Engineer: The target is a MazF family transcriptional regulator from Chloroflexota: MRRGELYRVHWPDGDAKRDRVYLVVSREEFLQRVFSSVVCVPVYSRAIGLSTEVPVGPMEGLKHESVLRCDVLTSVGRHVLTQYVGFISSEKMRAVNRAMASALDIDGRDLR

The starting antibody Fv, numbered sequentially along each chain, is: VH: DVQLQESGPSLVKPSQTLSLTCSVTGDSITNGHWSWIRKFPGNRLEYMGYVFNNGYAYYNPSLKSRISITRDTSKNQYYLDLNSVTTEDTATYYCANRYLEYWGQGTLVTVSA VL: DIVLTQSPATLSVTPGNSVSLSCRASQSVDNELHWYQQKSHESPRLLIKFASTRASGIPSRFSGSGSGTDFTLSINSVETEDFGMYFCQQDWSNHYTFGGGTKLEIK

Predicted structure:
Amino acid sequence: MRRGELYRVHWPDGDAKRDRVYLVVSREEFLQRVFSSVVCVPVYSRAIGLSTEVPVGPMEGLKHESVLRCDVLTSVGRHVLTQYVGFISSEKMRAVNRAMASALDIDGRDLR
Amino acid sequence: DVQLQESGPSLVKPSQTLSLTCSVTGDSITNGHWSWIRKFPGNRLEYMGYVFNNGYAYYNPSLKSRISITRDTSKNQYYLDLNSVTTEDTATYYCANRYLEYWGQGTLVTVSA
Amino acid sequence: DIVLTQSPATLSVTPGNSVSLSCRASQSVDNELHWYQQKSHESPRLLIKFASTRASGIPSRFSGSGSGTDFTLSINSVETEDFGMYFCQQDWSNHYTFGGGTKLEIK
């Protein structure tokens, strides 16, 4: 499991959650430490027009043109991230990084 | 337009390795995910596996460790290697994209002494 | 493995009549069940994706229905060009599987 990889999660029928693809955005050092959960950005099939949405689609291994909702940072159990879908390019990962910072109101003053 | 074309030997002897090439035109193979499928006599289809956009591969568990799917991005080609073949591996082999929307023409491979 | 069971194995039909082909999955695959046609000497052709969506260029006489475990491909007013093999396929998991096929032949 690497930062920038996409995984599909199938939830049990007794869970109200829908099956969804997640982008792994946790730092590589944290992924190596075998934590029980991973910070992810969910993939949605329909854009709602937010400036923090990042396009993804078949080139990244998805079945449909979709968007990453960088405003919906989600903790996902490591053990359910088992169905590998694909990965996003380093250029697109940089766009995701900017979108996450924007969604959380983080700027250069916070990073000093 | 993405096009896929299989190439390789039409006859392979038992216990040898079956090696096929898929040539992709109209796009870079790094922009997609690519599959191998085979059709046996009697019209049974079996997916064999696929290579992801980062070069990792997924293999059908029934082929265990006899299968290898690799790619060469400089040639825009991806490959099937199937080890230790028997007459039961006689089939038409297809390359396709991951979600099986675009298929090559297929190539018949006969495994015979 | 997710086993797809197609029935009947063979369908004989007079052109102009309508038919339905069945595919049953051993577990739910939601709507991630697809239908292919394969005529003699041709590669498989995607007909229906996601249980009910016609692929580009597919005539409207083809339709699909179902979700979960039970799926149907319907062909209204079969034409002579429709004879051949029909397969269902799932990609709900990374371990893709195909049904055993239904042969549509002239009566």

Analyst: Every structure here, and every gain, loss or lack of change, is computed rather than measured.

Engineer: What does heavy-chain F52Y+N54E do? In CDR-H2, F52 rests against target Y84 and V85, while N54 hydrogen-bonds to Y84 and touches F87.

Analyst: The pair is predicted to be strongly deleterious. No reliable binding arrangement emerges. An added hydroxyl or negative charge may suit this largely hydrophobic strand poorly, but their effects cannot be separated.

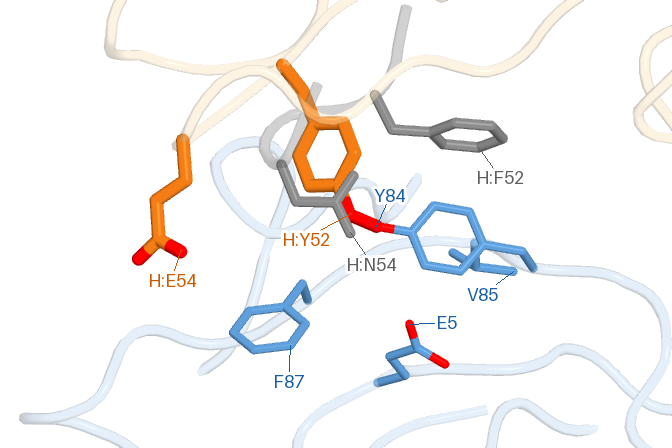
Heavy-chain F52Y+N54E near target Y84, V85 and F87, with old side chains gray, new ones orange and target residues blue. Throughout, dashed lines are the polar contacts of just the one model drawn; the description keeps to bonds found in a majority of the models.

Engineer: How about heavy-chain N54S with light-chain W92Y? W92, in CDR-L3, lies against target H10, and its backbone hydrogen-bonds to H10 and Q83.

Analyst: This variant is predicted to be deleterious. Serine keeps the asparagine's contacts, and tyrosine adds a hydrogen bond to target H10. However, heavy-chain H33 loses its hold on target G61, which may outweigh the gain.

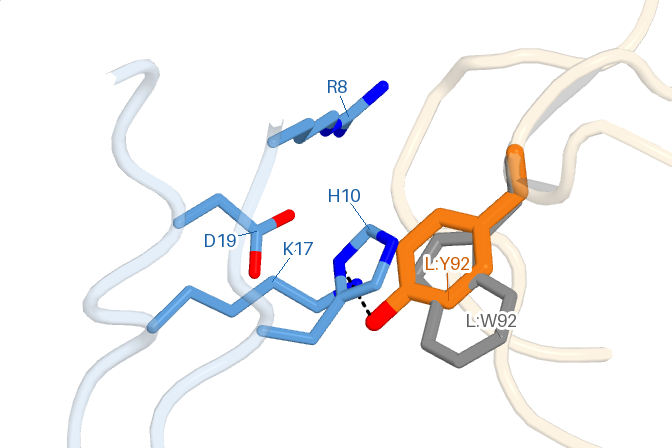
Light-chain W92Y beside target R8, H10 and D19.

Engineer: And heavy-chain F52L+Y56W? Y56, also in CDR-H2, only grazes target E5 and Y84.

Analyst: The predicted effect is neutral, so the starting design remains the parent. Both new side chains contact target Y84, but position 52 leaves V85. Heavy-chain H33 loses target G61, and heavy-chain N53 loses its bond to target F87's backbone. The larger ring's packing may offset these losses.

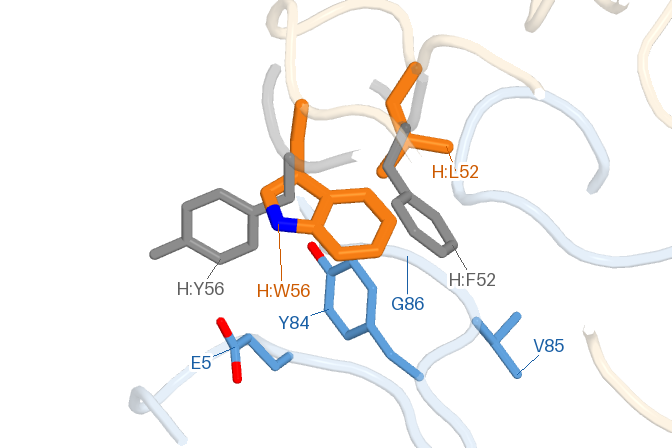
Heavy-chain F52L+Y56W near target E5, Y84 and V85.

Engineer: Consider heavy-chain N53I+Y99W. N53 hydrogen-bonds to the backbone of target M59 and F87 and touches F87. Y99, in CDR-H3, bonds to target G61's backbone and leans on K63.

Analyst: Together they are predicted to be deleterious. Isoleucine still touches target F87, tryptophan covers G61, L62 and K63, and heavy-chain F52 gains packing. Neither replacement keeps the old hydrogen bonds, though, and heavy-chain H33 and R98 lose contacts. Broader packing apparently fails to compensate.

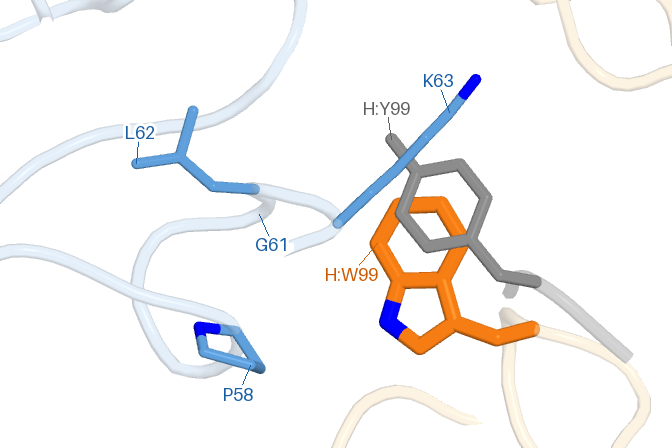
Heavy-chain Y99W beside target G61, L62 and K63.

Engineer: What about heavy-chain R98F with light-chain F50L? R98, in CDR-H3, touches target V85 and hydrogen-bonds to its backbone. F50, in CDR-L2, sits against target K63 and H64.

Analyst: A strongly deleterious effect is predicted, with no dependable model of the complex. Phenylalanine cannot donate arginine's hydrogen bonds, and leucine offers less flat surface than a ring. Either could be responsible.

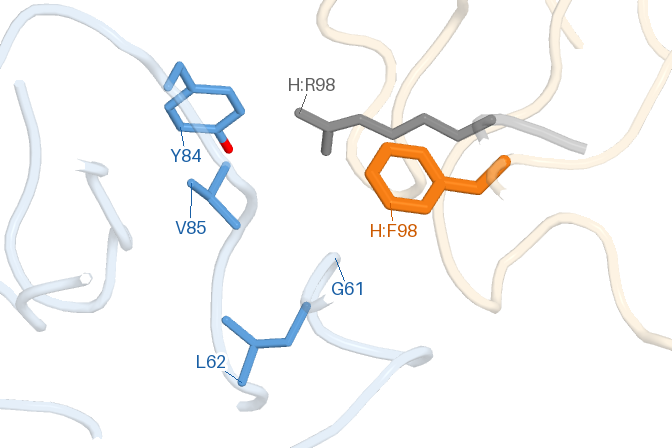
Heavy-chain R98F overlaid on the parent's pose, near target Y84 and V85.

Engineer: Suppose heavy-chain F52Y, at target Y84 and V85, is paired with light-chain W92Y, at target H10.

Analyst: That is predicted to be deleterious. Light-chain Y92 again adds a bond to target H10, but heavy-chain Y52 only brushes target Y84, so lost packing is a plausible cause. The milder result than with F52Y+N54E hints that the glutamate contributes to that variant's loss.

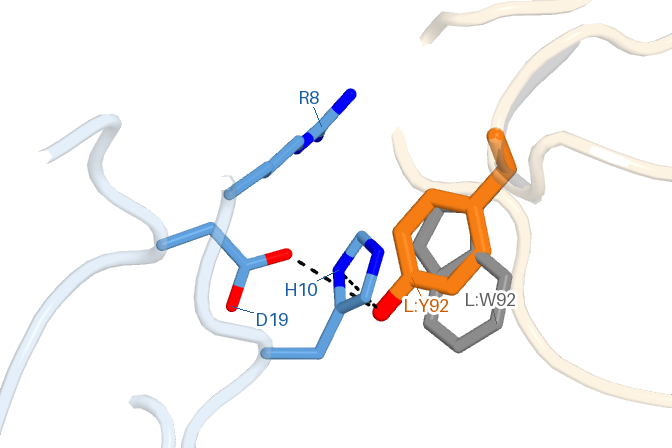
Light-chain W92Y with target R8, H10 and D19.

Engineer: What if light-chain W92Y accompanies heavy-chain H33Y? H33, in CDR-H1, touches target G61 and hydrogen-bonds to its backbone.

Analyst: The combination is predicted to be deleterious. Heavy-chain Y33 contacts target G61, Y84 and G86 and bonds to V85's backbone instead, while light-chain Y92 bonds to target H10 and D19. Heavy-chain F52 shifts from target V85 to F87, and heavy-chain N53 loses its bond to F87. The contacts give no clear explanation, although W92Y recurs in losing variants.

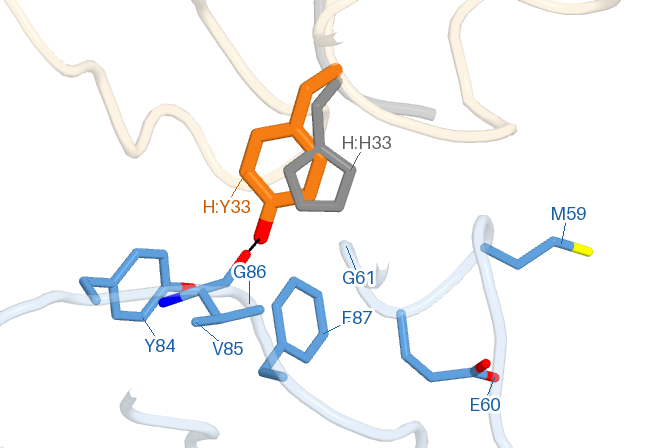
Heavy-chain H33Y among target G61, Y84, V85 and G86.

Engineer: How does heavy-chain H33E+Y99W fare? Both original residues bond to target G61's backbone.

Analyst: It is predicted to be strongly deleterious. Glutamate scarcely reaches the target, and tryptophan contacts only target K63. Heavy-chain N31 and N53 lose target M59, and N53 its bond to F87, despite new bonds from light-chain W92. Glutamate cannot donate to a backbone carbonyl, which may help explain the retreat from this region.

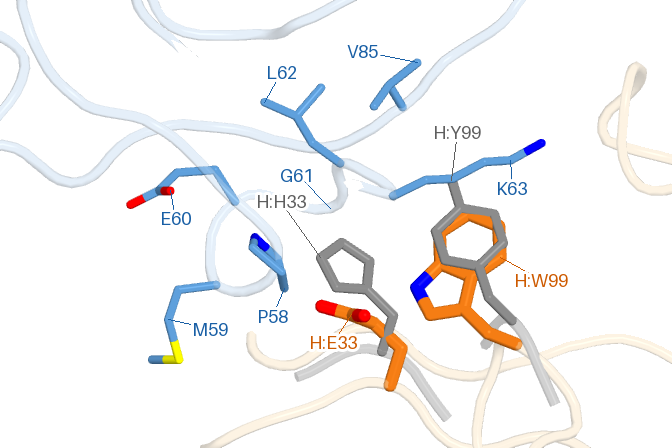
Heavy-chain H33E+Y99W near target P58, M59, G61 and K63.

Engineer: Take heavy-chain F52I with light-chain W92H, changing the rings against target Y84 and V85 and against target H10.

Analyst: The prediction is strongly deleterious, and the antibody has no trustworthy placement. Shrinking both aromatic residues may remove too much packing, but there are no contacts to confirm that.

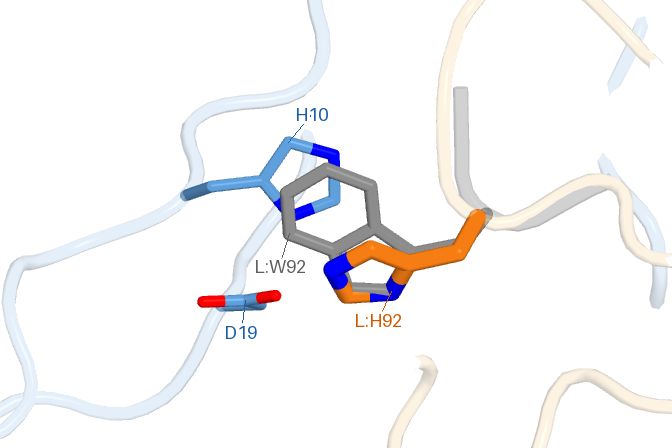
Light-chain W92H overlaid on the parent's pose, near target H10 and D19.

Engineer: What of heavy-chain Y99F with light-chain D91Y? Y99 bonds to target G61. D91, in CDR-L3, meets target K63 through packing, a backbone hydrogen bond and a salt bridge.

Analyst: This pair is predicted to be strongly deleterious, leaving no credible complex. It removes both a hydroxyl and the charge facing target K63, so this loop probably needs polar partners.

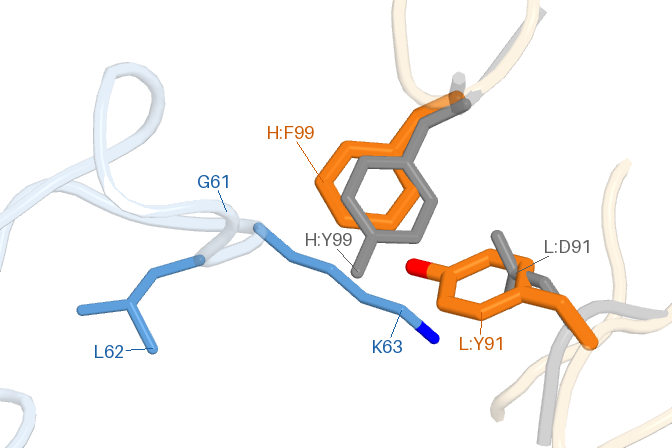
Heavy-chain Y99F and light-chain D91Y overlaid on the parent's pose, beside target G61, L62 and K63.

Engineer: And heavy-chain F52V with light-chain S93N? F52 contacts target Y84 and V85, while S93, in CDR-L3, just skims target Q83.

Analyst: This variant is predicted to be beneficial and becomes the parent. Valine settles against target F87, and heavy-chain Y50 gains a hydrogen bond to target Y84's backbone. Light-chain N93 remains peripheral. Heavy-chain N31 and N53 lose target M59, and H33 loses its bond to target G61. A compact side chain may let CDR-H2 sit better on the strand, though neither replacement is tested alone.

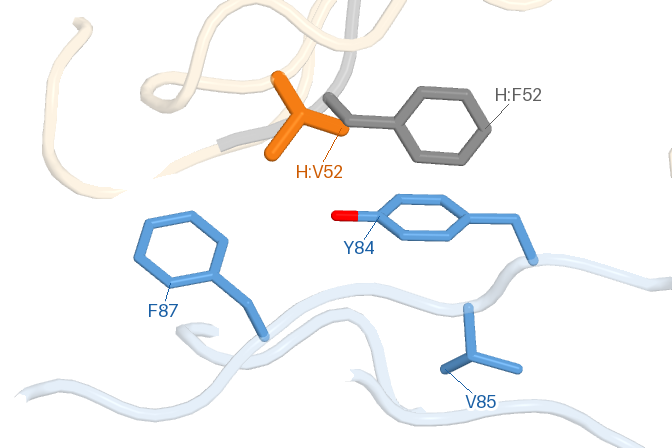
Heavy-chain F52V beside target Y84, V85 and F87.

Engineer: From that parent, what does heavy-chain H33L with light-chain E32S do? H33 now only grazes target G61 and nearby residues. E32, in CDR-L1, forms salt bridges with target R8 and K63, but lies near the like-charged D19.

Analyst: It is predicted to be strongly deleterious. The antibody adopts a different pose, with leucine against target F87 and serine bonding to target S90. Those salt bridges likely help set the original orientation.

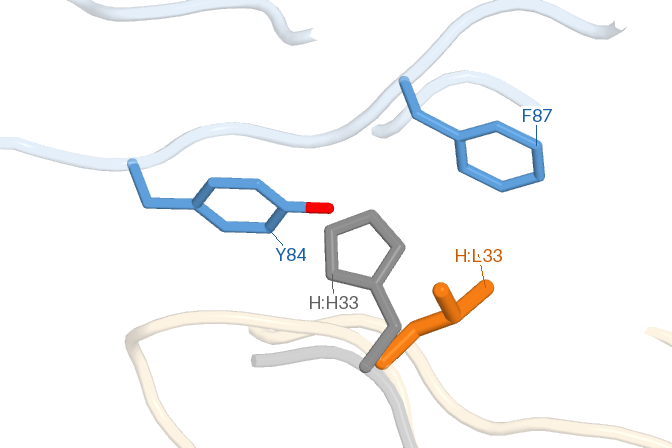
Heavy-chain H33L near target Y84 and F87, with the parent overlaid on the new pose.

Engineer: How about heavy-chain N54V+Y56F? N54 bonds to target Y84 and touches F87, and Y56 now rests on Y84.

Analyst: These replacements are predicted to be deleterious. Both keep their packing, but valine gives up the hydrogen bond. Removing polar groups here may be costly, although the earlier N54S variant keeps that bond and still falls behind.

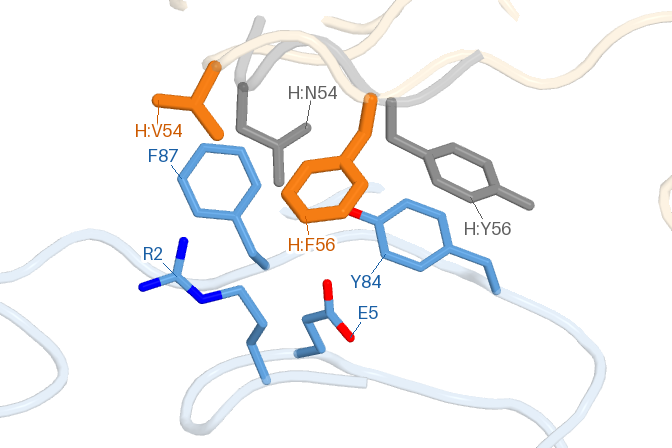
Heavy-chain N54V+Y56F near target E5, Y84 and F87.

Engineer: Consider heavy-chain N53K with light-chain D30K. N53 now lacks any consistent target contact, and D30, in CDR-L1, sits near target D19, another negative charge.

Analyst: The predicted effect is beneficial, making this the new parent. Light-chain K30 lies against target D19 and forms a salt bridge with it, while heavy-chain K53 contacts target F87. Turning repulsion into attraction is a likely reason, though the added packing could share the credit.

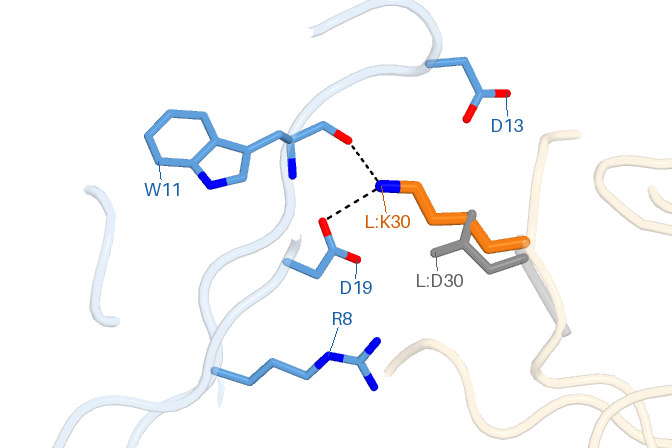
Light-chain D30K with target R8, W11, D13 and D19.

Engineer: What does heavy-chain Y99F with light-chain D91Y do in this parent? The original residues still engage target G61 and K63.

Analyst: Again the pair is predicted to be strongly deleterious, with no reliable pose. The gains elsewhere apparently cannot substitute for these polar contacts.

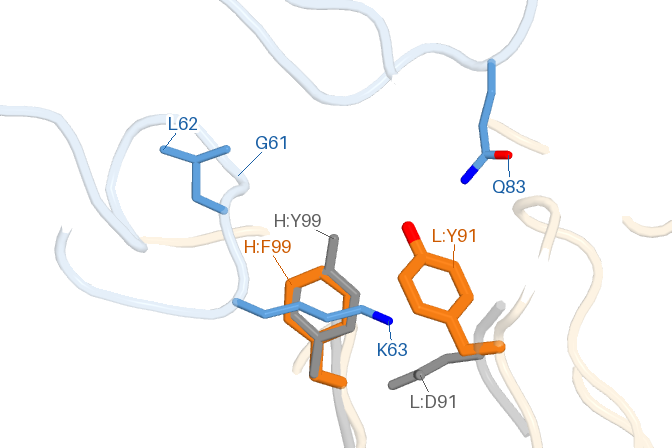
Heavy-chain Y99F and light-chain D91Y overlaid on the parent's pose, near target G61, K63 and Q83.

Engineer: And heavy-chain Y99W with light-chain F50L? Both original rings touch target K63, with Y99 also bonding to G61 and F50 contacting H64.

Analyst: Here the prediction is strongly deleterious. Tryptophan touches target L62 and K63, bonding to L62's backbone instead of G61's. Leucine keeps target H64 but loses K63. The original rings probably fit better around that lysine.

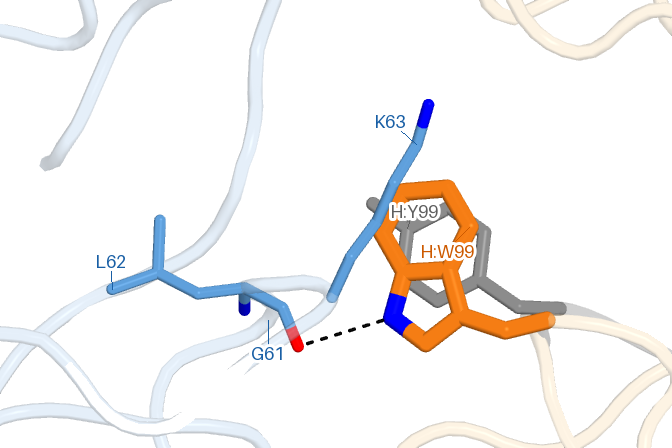
Heavy-chain Y99W against target G61, L62 and K63.

Engineer: What about light-chain K30H+D91W? K30 forms a salt bridge with target D19, and D91 with target K63.

Analyst: This variant is predicted to be strongly deleterious, and no convincing complex forms. Histidine is mostly uncharged, and tryptophan is bulky and uncharged, so both salt bridges are presumably lost.

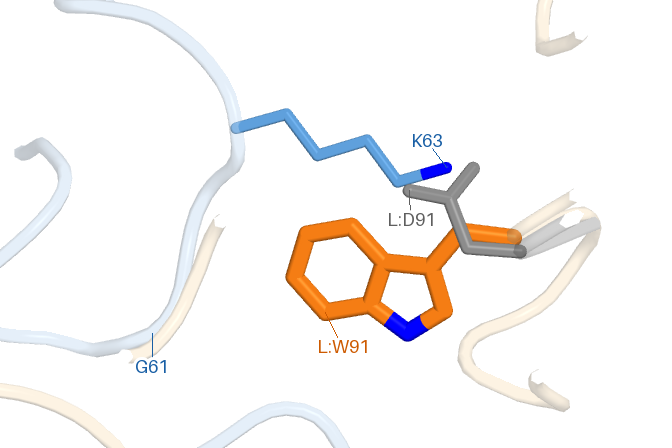
Light-chain D91W overlaid on the parent's pose, near target G61 and K63.

Engineer: Which design is best overall?

Analyst: The one carrying heavy-chain F52V+N53K and light-chain D30K+S93N. It is predicted to be far better than the start, with a confidently modelled interface: VH: DVQLQESGPSLVKPSQTLSLTCSVTGDSITNGHWSWIRKFPGNRLEYMGYVVKNGYAYYNPSLKSRISITRDTSKNQYYLDLNSVTTEDTATYYCANRYLEYWGQGTLVTVSA VL: DIVLTQSPATLSVTPGNSVSLSCRASQSVKNELHWYQQKSHESPRLLIKFASTRASGIPSRFSGSGSGTDFTLSINSVETEDFGMYFCQQDWNNHYTFGGGTKLEIK

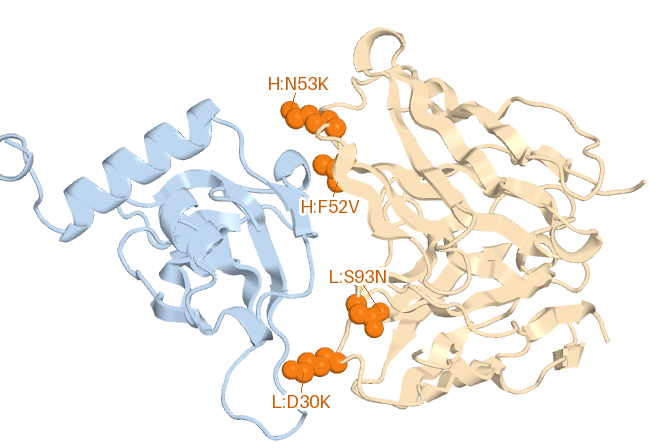
The final complex, with the target pale blue, the binder pale orange and side chains that differ from the start as orange spheres.

Engineer: What does this target want from a binder?

Analyst: The predictions favor matched charges: light-chain K30 facing target D19, light-chain E32 facing target R8 and K63, and light-chain D91 facing target K63. They favor rings around that lysine, namely light-chain F50 and heavy-chain Y99, whose hydroxyl can bond to target G61. Light-chain W92 covers target H10, and heavy-chain H33 touches target G61.

Around target Y84 and V85, they favor backbone hydrogen bonds from heavy-chain Y50 and R98 and light-chain N94, with heavy-chain Y56 against Y84. Target F87 is met by heavy-chain V52, K53 and N54. Valine appears suitable at position 52, whereas variants with tyrosine or isoleucine there lose ground.

They disfavor removing the acids around target K63, stripping hydrogen-bond donors from CDR-H3, or replacing light-chain W92 or F50 with smaller residues. Since the replacements all come in pairs, these preferences for individual positions remain inferences.